# Fitting an antibody to a charged protein surface

A surface that mixes charged and oily side chains sets a binder two tasks: to find partners for the charges it covers and to fit closely against the hydrocarbon beside them. The site studied here, on an RNA-binding protein from Candidatus Babeliales, had such a mixture, with a charge-rich helix next to strands bearing hydrophobic residues. The binder was an antibody Fv. All structures and changes in binding came from computation, not from measurement.

Target sequence: MKIYVGNLTADTMESALIRKFERFGQVVSVKIIKSGGKSQGYAIVDMPNDIEAQAAITGLDRLEFNGCWWSVKQARF

Starting Fv: VH: EVKLVESGGGLVQPGGSLRLACATSGFTYSATLTSWVRQPPGKALEWLGFIWDKTISATTEYSASVKGRFTISRDNSQSSLYLQMNTLRAEDSATYYCARDEDEDYEVFDYWGQGTLVTVSA VL: DIVMTQSPSSLAVSAGEKVTMNCKSSQSLLGYYSKLNYLAWYQQKPGQSPKLLIYWASKRESGVPDRFTGSGSGTDFALTISSVQAEDLAVYYCKQDRYPYTFGGGTKLEIK

Co-folded model of the target and the binder:
């Protein structure tokens, strides 16, 4: 399952996303989306196990990180 | 100084209820994951569940052994969390700990309370 | 749930001896992307609360003596005490750090 993670601050590191998501299961990719080298305020996380991915969505949605609340949902791209 | 103090343990009959409290201090409670862990006398540690208190919501999860019987909650005004234990059984007799999950670097139980003893007499 | 199996259940050694205790998980604890092993070791001395010793399989928590070494990856992990001291009398627990958290059954270390 691909997971959308929005409302990221510009200082949000991929390492923080990885550690938070890997607590729920295996992560095969994390990508902070950039345009022209600038963060677009969201990332895509790929968790191949759907049960683990859904647990991560439930657990991490509305997590306050760096003063912002993460928006975590199944990606619809 | 990070500190966690459990209270509310005691003797209870099977089928009874008990409410444990964990008073916390010395850290920002928001976005901190806190767990309840128990240990029967002379036996191994068992994780029971967590509360992840986020600024606008809270997430809870429970081990299968206590799901549906135990409820973890928080009082935002008192920096305290609670374990409501219902339908108690003899196998629930244990020392009950609260433990903080370090959230910045490595996310492990870095601080534990002293524990509170629950005895469910048959 | 991930099952954690510790061995041996107990051992007794003389002060100054080297000991190794093992922890095995039913699933890999190696994060594919991060390359971190989500495994911690806790020490519980008689009558005390557990104390964190090792996180990420091999990183010592601040204030933990150098004689404590964590090793292993994937499903097989070990805690080694290079020269056991009297104060190391405890039960040692491994814990996996994915939800839901699970502990091993513990290894009781006694000093002869």
């Amino acid at each position: 399952m691909k997971i959308y993670v929005g409302n990221l601050t510009a200082d949000t590191m991929e390492s923080a996303l990885i550690r938070k998501f890997e607590r729920f299961g295996q992560v095969v990719s994390v990508k902070i989306i950039k345009s022209g080298g600038k963060s677009q305020g969201y990332a895509i996380v790929d968790m191949p196990n759907d049960i683990e991915a859904q647990a991560a969505i439930t657990g991490l949605d509305r997590l306050e990180f760096n003063g912002c609340w993460w928006s975590v949902k199944q990606a619809r791209f | 100084e990070v500190k966690l103090v459990e209270s509310g343990g005691g003797l209870v009959q099977p089928g009874g209820s008990l409410r444990l409290a964990c008073a916390t201090s010395g850290f920002t409670y928001s976005a901190t994951l806190t767990s309840w862990v128990r240990q029967p006398p002379g036996k191994a540690l068992e994780w029971l569940g967590f509360i992840w208190d986020k600024t606008i919501s809270a997430t809870t999860e429970y081990s299968a052994s206590v799901k549906g019987r135990f409820t973890i909650s928080r009082d935002n005004s008192q920096s305290s969390l609670y374990l409501q234990m219902n339908t108690l059984r003899a196998e629930d007799s244990a020392t009950y700990y609260c433990a903080r999950d370090e959230d910045e670097d490595y996310e492990v139980f870095d601080y534990w309370g002293q524990g509170t003893l629950v005895t469910v007499s048959a | 749930d991930i099952v954690m199996t510790q061995s041996p259940s107990s051992l007794a050694v003389s002060a100054g001896e080297k000991v190794t205790m093992n922890c095995k998980s039913s699933q890999s604890l190696l994060g594919y992307y991060s390359k971190l092993n989500y495994l911690a070791w806790y020490q519980q001395k008689p009558g005390q609360s557990p104390k964190l010793l090792i996180y990420w399989a091999s990183k010592r928590e601040s204030g933990v003596p150098d004689r404590f070494t964590g090793s292993g990856s994937g499903t097989d992990f070990a805690l080694t005490i290079s020269s056991v001291q009297a104060e190391d009398l405890a039960v040692y627990y491994c814990k996996q750090d994915r939800y839901p958290y699970t502990f091993g059954g513990g290894t009781k270390l006694e000093i002869k």

Numbering is sequential along each chain. Antibody residues are marked VH or VL, and unmarked residues belong to the target. At the start, CDR-H3 and the VL loops surrounded the helix carrying R19, K20, E22 and R23. CDR-L1 also reached V28 and S29, while CDR-H2 lay against L63 and W69. Each trial modified the best design so far, the incumbent, and was compared with it.

## Trial 1

The swaps VL Y33L and VL D97E were predicted to boost binding greatly. In CDR-L1, leucine kept tyrosine's packing against I18, V27, V28 and S29 and its backbone hydrogen bond to E22. In CDR-L3, the glutamate gave up a backbone bond to R23, and CDR-L1 bonds to Q26 also disappeared. Leucine may have fitted the largely hydrophobic patch better, but the contacts alone did not explain the gain. This design became the incumbent.

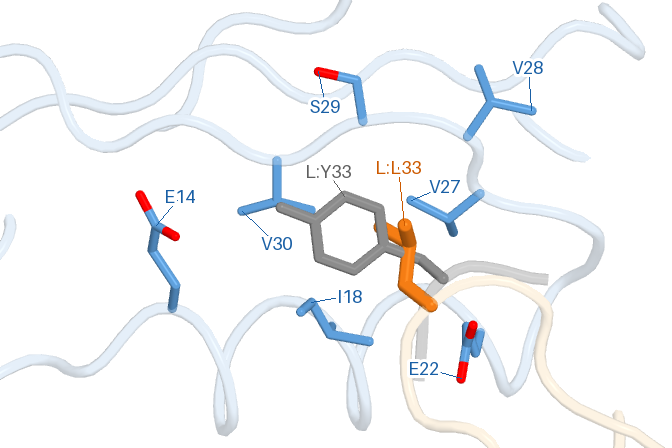
VL Y33L near I18, E22, V27 and V28, with the old side chain gray, the new one orange and target residues blue. Each close-up shows one of several predicted models, with close polar atoms joined by dashes; the text counts only contacts that most of the models share.

## Trial 2

With VH D105E and VL Y99R, predicted affinity was essentially unchanged. VH residue 105, in CDR-H3, lost its salt bridge and backbone bond to R19. The CDR-L3 arginine brought a like charge near R23 but preserved the backbone bond to it and the packing on F24, which may explain the tolerance. The incumbent stayed.

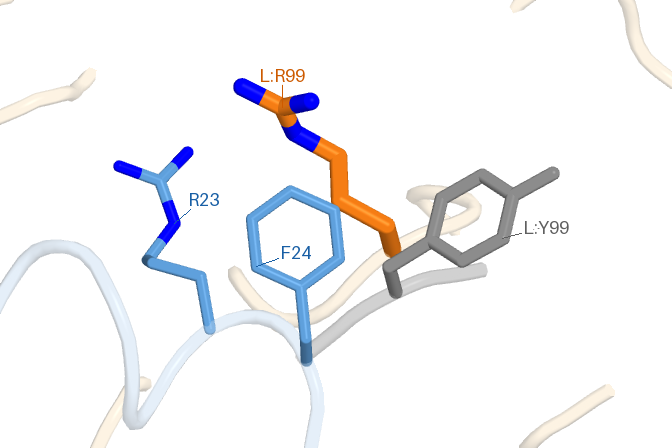
VL Y99R beside R23 and F24.

## Trial 3

Combining VH W52L, VL Y32W and VL S34N gave what was expected to be a much weaker binder. The smaller CDR-H2 side chain no longer lay against L63. In CDR-L1, tryptophan left V28 for E22, G25 and Q26, while asparagine kept a hydrogen bond to E22 but lost the backbone one. Any of these changes could have contributed, and all were discarded.

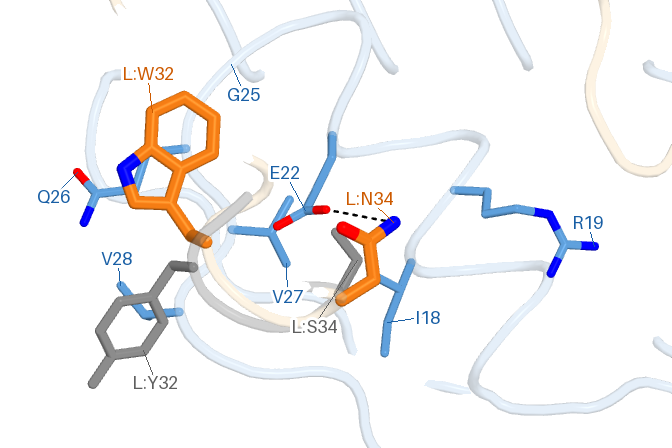
VL Y32W and VL S34N near E22, G25, Q26 and V28.

## Trial 4

Predicted affinity fell sharply with VH T55I, VH D101E and VL L33Y. Isoleucine in CDR-H2 still packed on W69, but the longer CDR-H3 acid lost its salt bridge to R23. The restored tyrosine lacked leucine's contact with V27, although the CDR-L1 bonds to Q26 returned. The incumbent was retained.

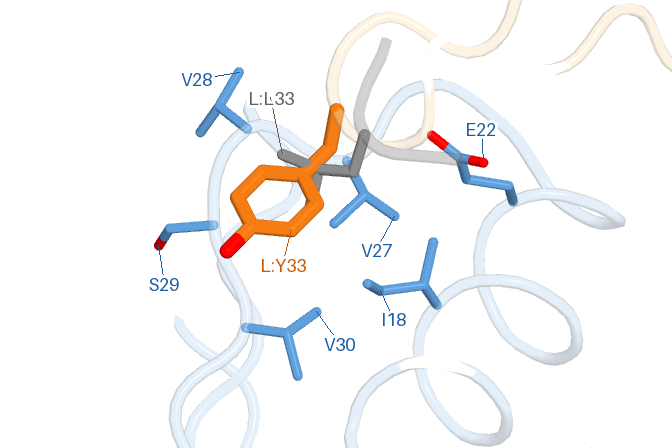
VL L33Y among I18, V27, V28 and S29.

## Trial 5

VH T55I and VL L33Y, this time without the CDR-H3 swap, were also predicted to diminish binding greatly. The previous loss therefore did not require VH D101E. Again the W69 contact survived and the V27 contact vanished, suggesting a poorer fit for tyrosine, though isoleucine could not be cleared. Neither was kept.

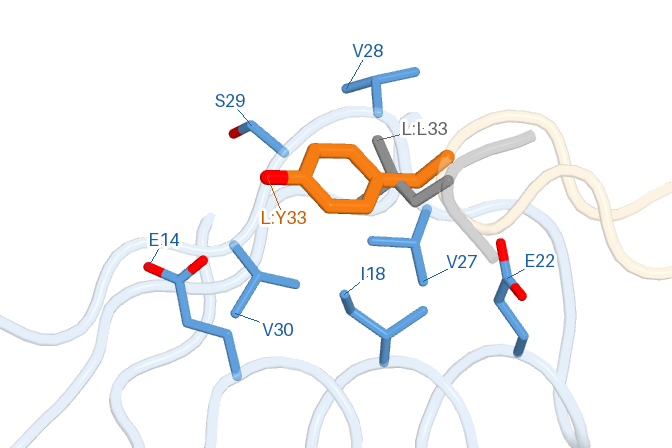
VL L33Y with I18, E22, V27 and V28.

## Trial 6

The pair VL L33R and VL E97Q produced a steep fall in predicted affinity. Glutamine, like glutamate, only grazed R23, but it removed a negative charge from that arginine's vicinity. The new arginine lost S29 and put a charge against hydrophobic I18, V27 and V28, while VL Y32 slipped off V28. Both swaps were plausibly unfavorable, and both were dropped.

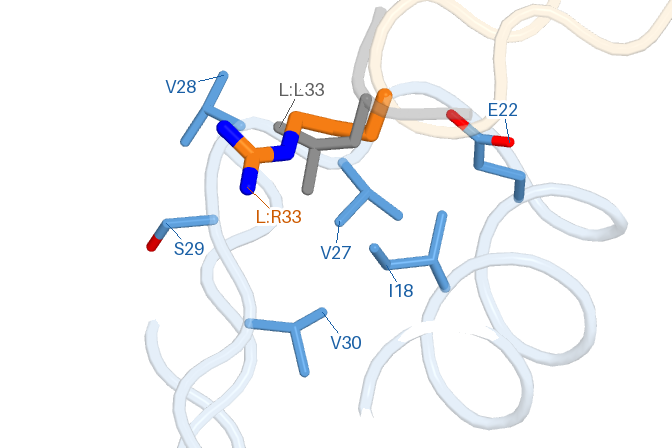
VL L33R against I18, V27 and V28.

## Trial 7

VL G31V, VL Y32V and VL L36S, all in CDR-L1, were predicted to diminish binding. The first valine packed on E22, but the second lost V28 and the serine lost R19. The antibody shifted on the target, breaking the bonds from VH D101 and VL Y101 to R23. The two smaller side chains may have braced the loop less well. The incumbent stood.

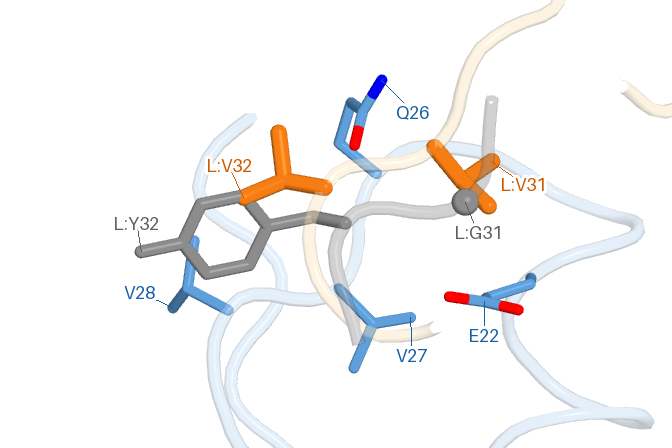
VL Y32V and VL G31V near E22, Q26 and V28.

## Trial 8

Predicted affinity rose with VH W52R, VH T55V and VL R98K. The arginine still packed on L63 and added a hydrogen bond to the G59 backbone. Valine touched E64 as well as W69, and lysine kept the packing on R23. VH Y106 gained a backbone bond to R23 as VH D101 and VL Y101 lost their bonds to it. Broader CDR-H2 contact may have helped, though no swap was isolated. All three entered the incumbent.

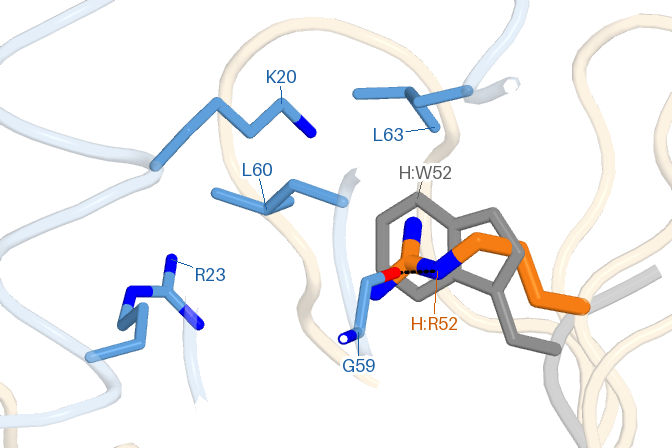
VH W52R near K20, G59 and L63.

## Trial 9

A design carrying VH D105L and VL Y32K was expected to be a weaker binder. Leucine could not replace aspartate's salt bridge to R19 and lost the backbone bond too. Lysine kept the backbone bond to E22 but not the ring's packing on V28. Since trial 2 had tolerated losing the same R19 contacts, the aromatic ring may have mattered more. Neither swap was adopted.

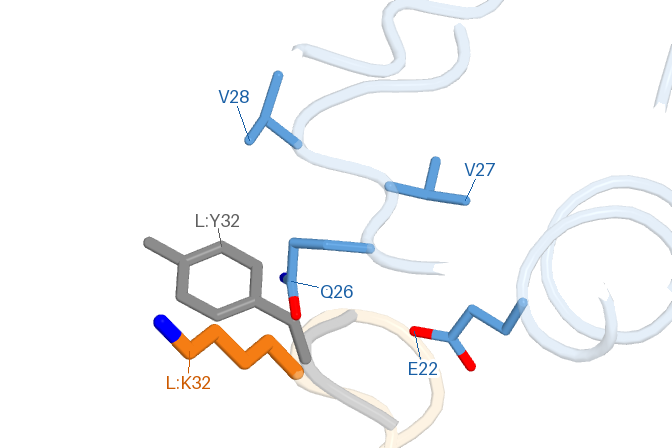
VL Y32K beside E22 and V28.

## Trial 10

Together, VH I56N, VH Y106R and VH D110S were predicted to boost binding. Their own contacts hardly changed: asparagine only brushed R62, arginine kept the backbone bond to R23, and serine made no lasting contact. However, VH D105 gained packing on R19 and a backbone bond to R23, so the benefit may have come indirectly from the shape of CDR-H3. This became the incumbent.

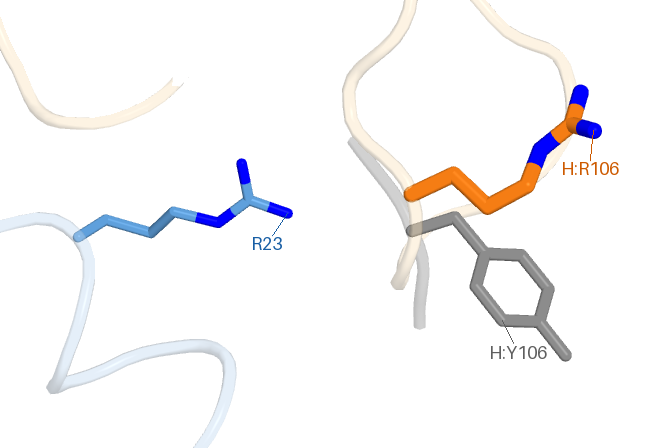
VH Y106R next to R23.

## Trial 11

VL Y38S and VL Y99L yielded a much weaker predicted binder. Leucine preserved the CDR-L3 contacts with R23 and F24. Serine, much shorter than tyrosine, lost the hydrogen bond to E22 and the packing on E22 and R23, and VL L36 let go of R19. The space left at VL position 38 seemed the likelier cause. Both swaps were rejected.

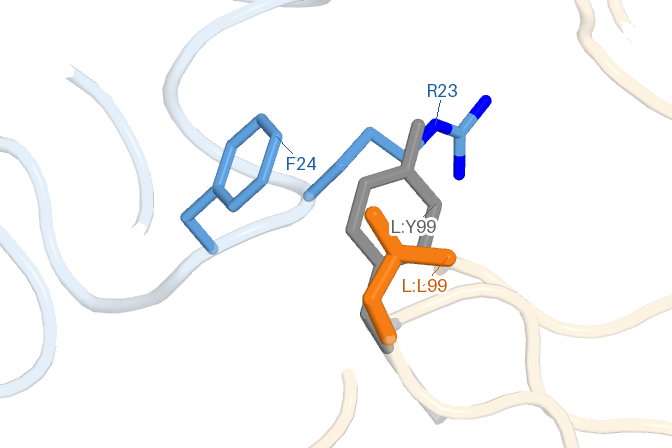
VL Y99L against R23 and F24.

## Trial 12

With VH R52E and VL L33S, predicted affinity dropped greatly. VH R52 had by then settled near the like charge of K20, and glutamate replaced that pairing with a salt bridge. Serine hydrogen-bonded to the V27 backbone but, of leucine's packing partners, kept only I18. The new polar bonds apparently could not repay the lost hydrophobic cover, and the incumbent remained.

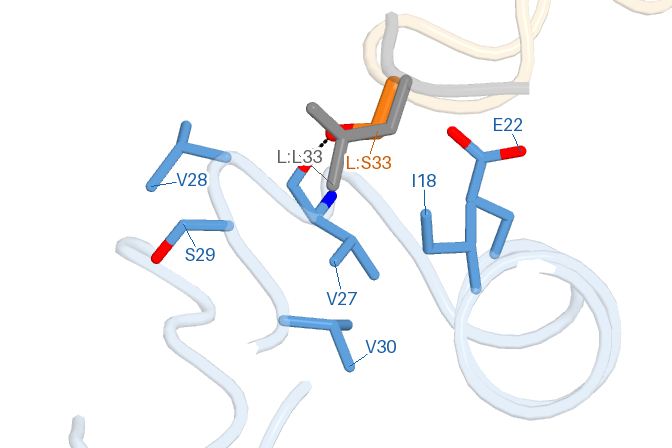
VL L33S near I18, V27, V28 and V30.

## Trial 13

VH V55K with VL S34R was predicted to diminish binding. Lysine lost valine's packing on E64 and W69 and its backbone bond to R62, and neighboring VH K54 released D61 and R62. Arginine packed along I18, R19 and E22 but lacked serine's side-chain bond to E22. Long, charged residues may have fitted these close quarters poorly. Neither was carried forward.

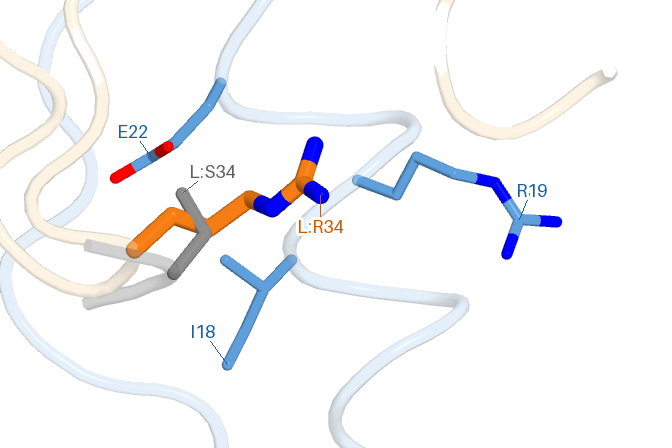
VL S34R alongside I18, R19 and E22.

## Trial 14

Predicted affinity also fell for VH V55K, VL Y32N and VL L33Y. This time lysine held R62 and W69, losing only E64. Asparagine gave up V28, and tyrosine missed V27 and V30. Thinner packing on this hydrophobic patch was a plausible cause, though not an isolated one. The incumbent was unchanged.

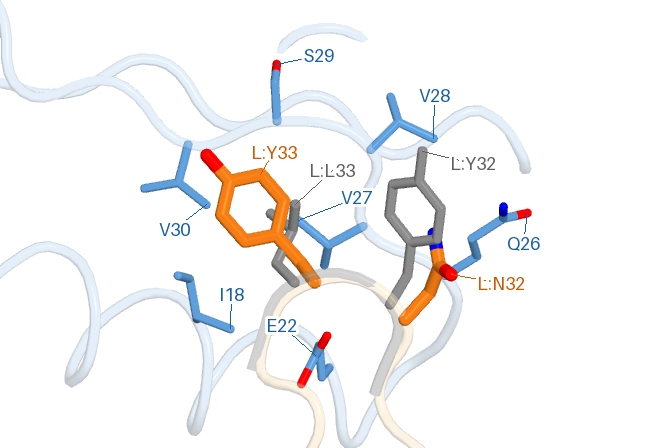
VL L33Y and VL Y32N near I18, V27, V28 and V30.

## Trial 15

The set VL S34R, VL L36V and VL Y99W was expected to make a far weaker binder. The original residues had engaged E22, R19, and R23 with F24, respectively. The variant could not be placed reliably on the target, so its contacts offered no explanation. It was set aside.

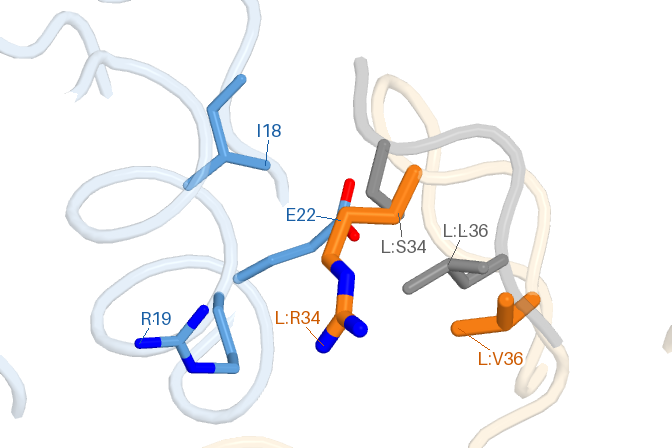
VL S34R and VL L36V with I18, R19 and E22.

## Trial 16

VH K54N, VL L36I and VL Y38E left predicted binding about the same. Asparagine kept the bonds to the G59 and D61 backbone but lost T58, and isoleucine still packed on R19. Glutamate traded tyrosine's contacts for salt bridges to R19 and R23, perhaps compensating as serine could not in trial 11. The incumbent was kept.

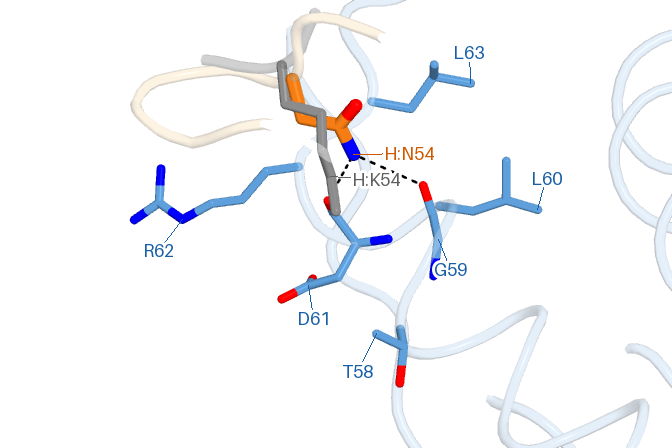
VH K54N near T58, G59, D61 and R62.

## Trial 17

VH A58G, VL Y99R and VL P100T were predicted to diminish binding. Glycine made no stable contact, and threonine scarcely reached R23. Unlike in trial 2, arginine lost the backbone bond to R23 and bonded to the E22 backbone instead. VH D105 and VH R106 also lost their bonds to R23. Removing proline may have loosened CDR-L3, and the swaps were not kept.

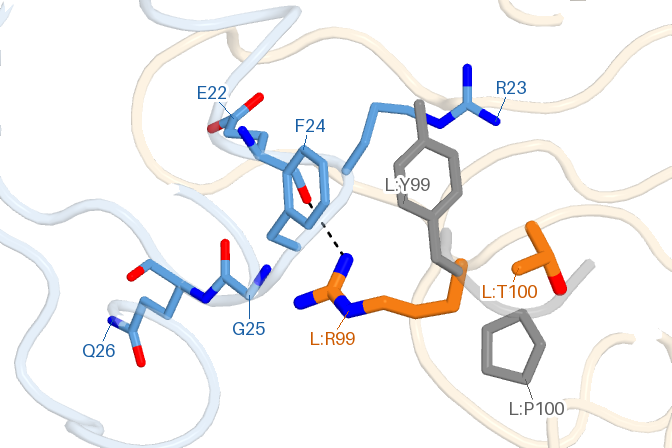
VL Y99R and VL P100T near E22, R23, F24 and G25.

## What this target wants from a binder

The best design came from trial 10 and was expected to be a much stronger binder than the start. It carried VH W52R, T55V, I56N, Y106R and D110S, with VL Y33L, D97E and R98K.

Final Fv: VH: EVKLVESGGGLVQPGGSLRLACATSGFTYSATLTSWVRQPPGKALEWLGFIRDKVNSATTEYSASVKGRFTISRDNSQSSLYLQMNTLRAEDSATYYCARDEDEDREVFSYWGQGTLVTVSA VL: DIVMTQSPSSLAVSAGEKVTMNCKSSQSLLGYLSKLNYLAWYQQKPGQSPKLLIYWASKRESGVPDRFTGSGSGTDFALTISSVQAEDLAVYYCKQEKYPYTFGGGTKLEIK

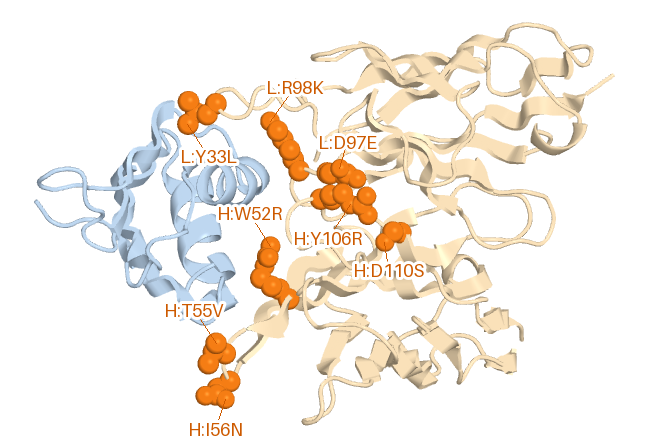
The final complex, with the target pale blue, the binder pale orange and side chains that differ from the start as orange spheres.

The predictions favored hydrophobic cover for the patch around I18, V27, V28 and V30: leucine at VL 33, with tyrosine beside it at VL 32. On the helix, they favored acidic VH E104, D105 and E107 facing R19, K20 and R23, and a small hydrogen-bonding serine at VL 34 facing E22. VL 38 appeared to need a side chain that reached the helix, whether tyrosine or glutamate. At VL 99, the backbone bond to R23 was worth keeping, though it did not suffice alone. In CDR-H2, the favored arrangement had valine at VH 55 against E64 and W69, and a hydrogen-bond donor at VH 54 toward the backbone of G59 and D61.

Because swaps always came in groups, these preferences remain inferences. The predictions argued against tyrosine, arginine or serine at VL 33, lysine at VH 55, arginine at VL 34, and giving up hydrophobic packing for an extra polar bond.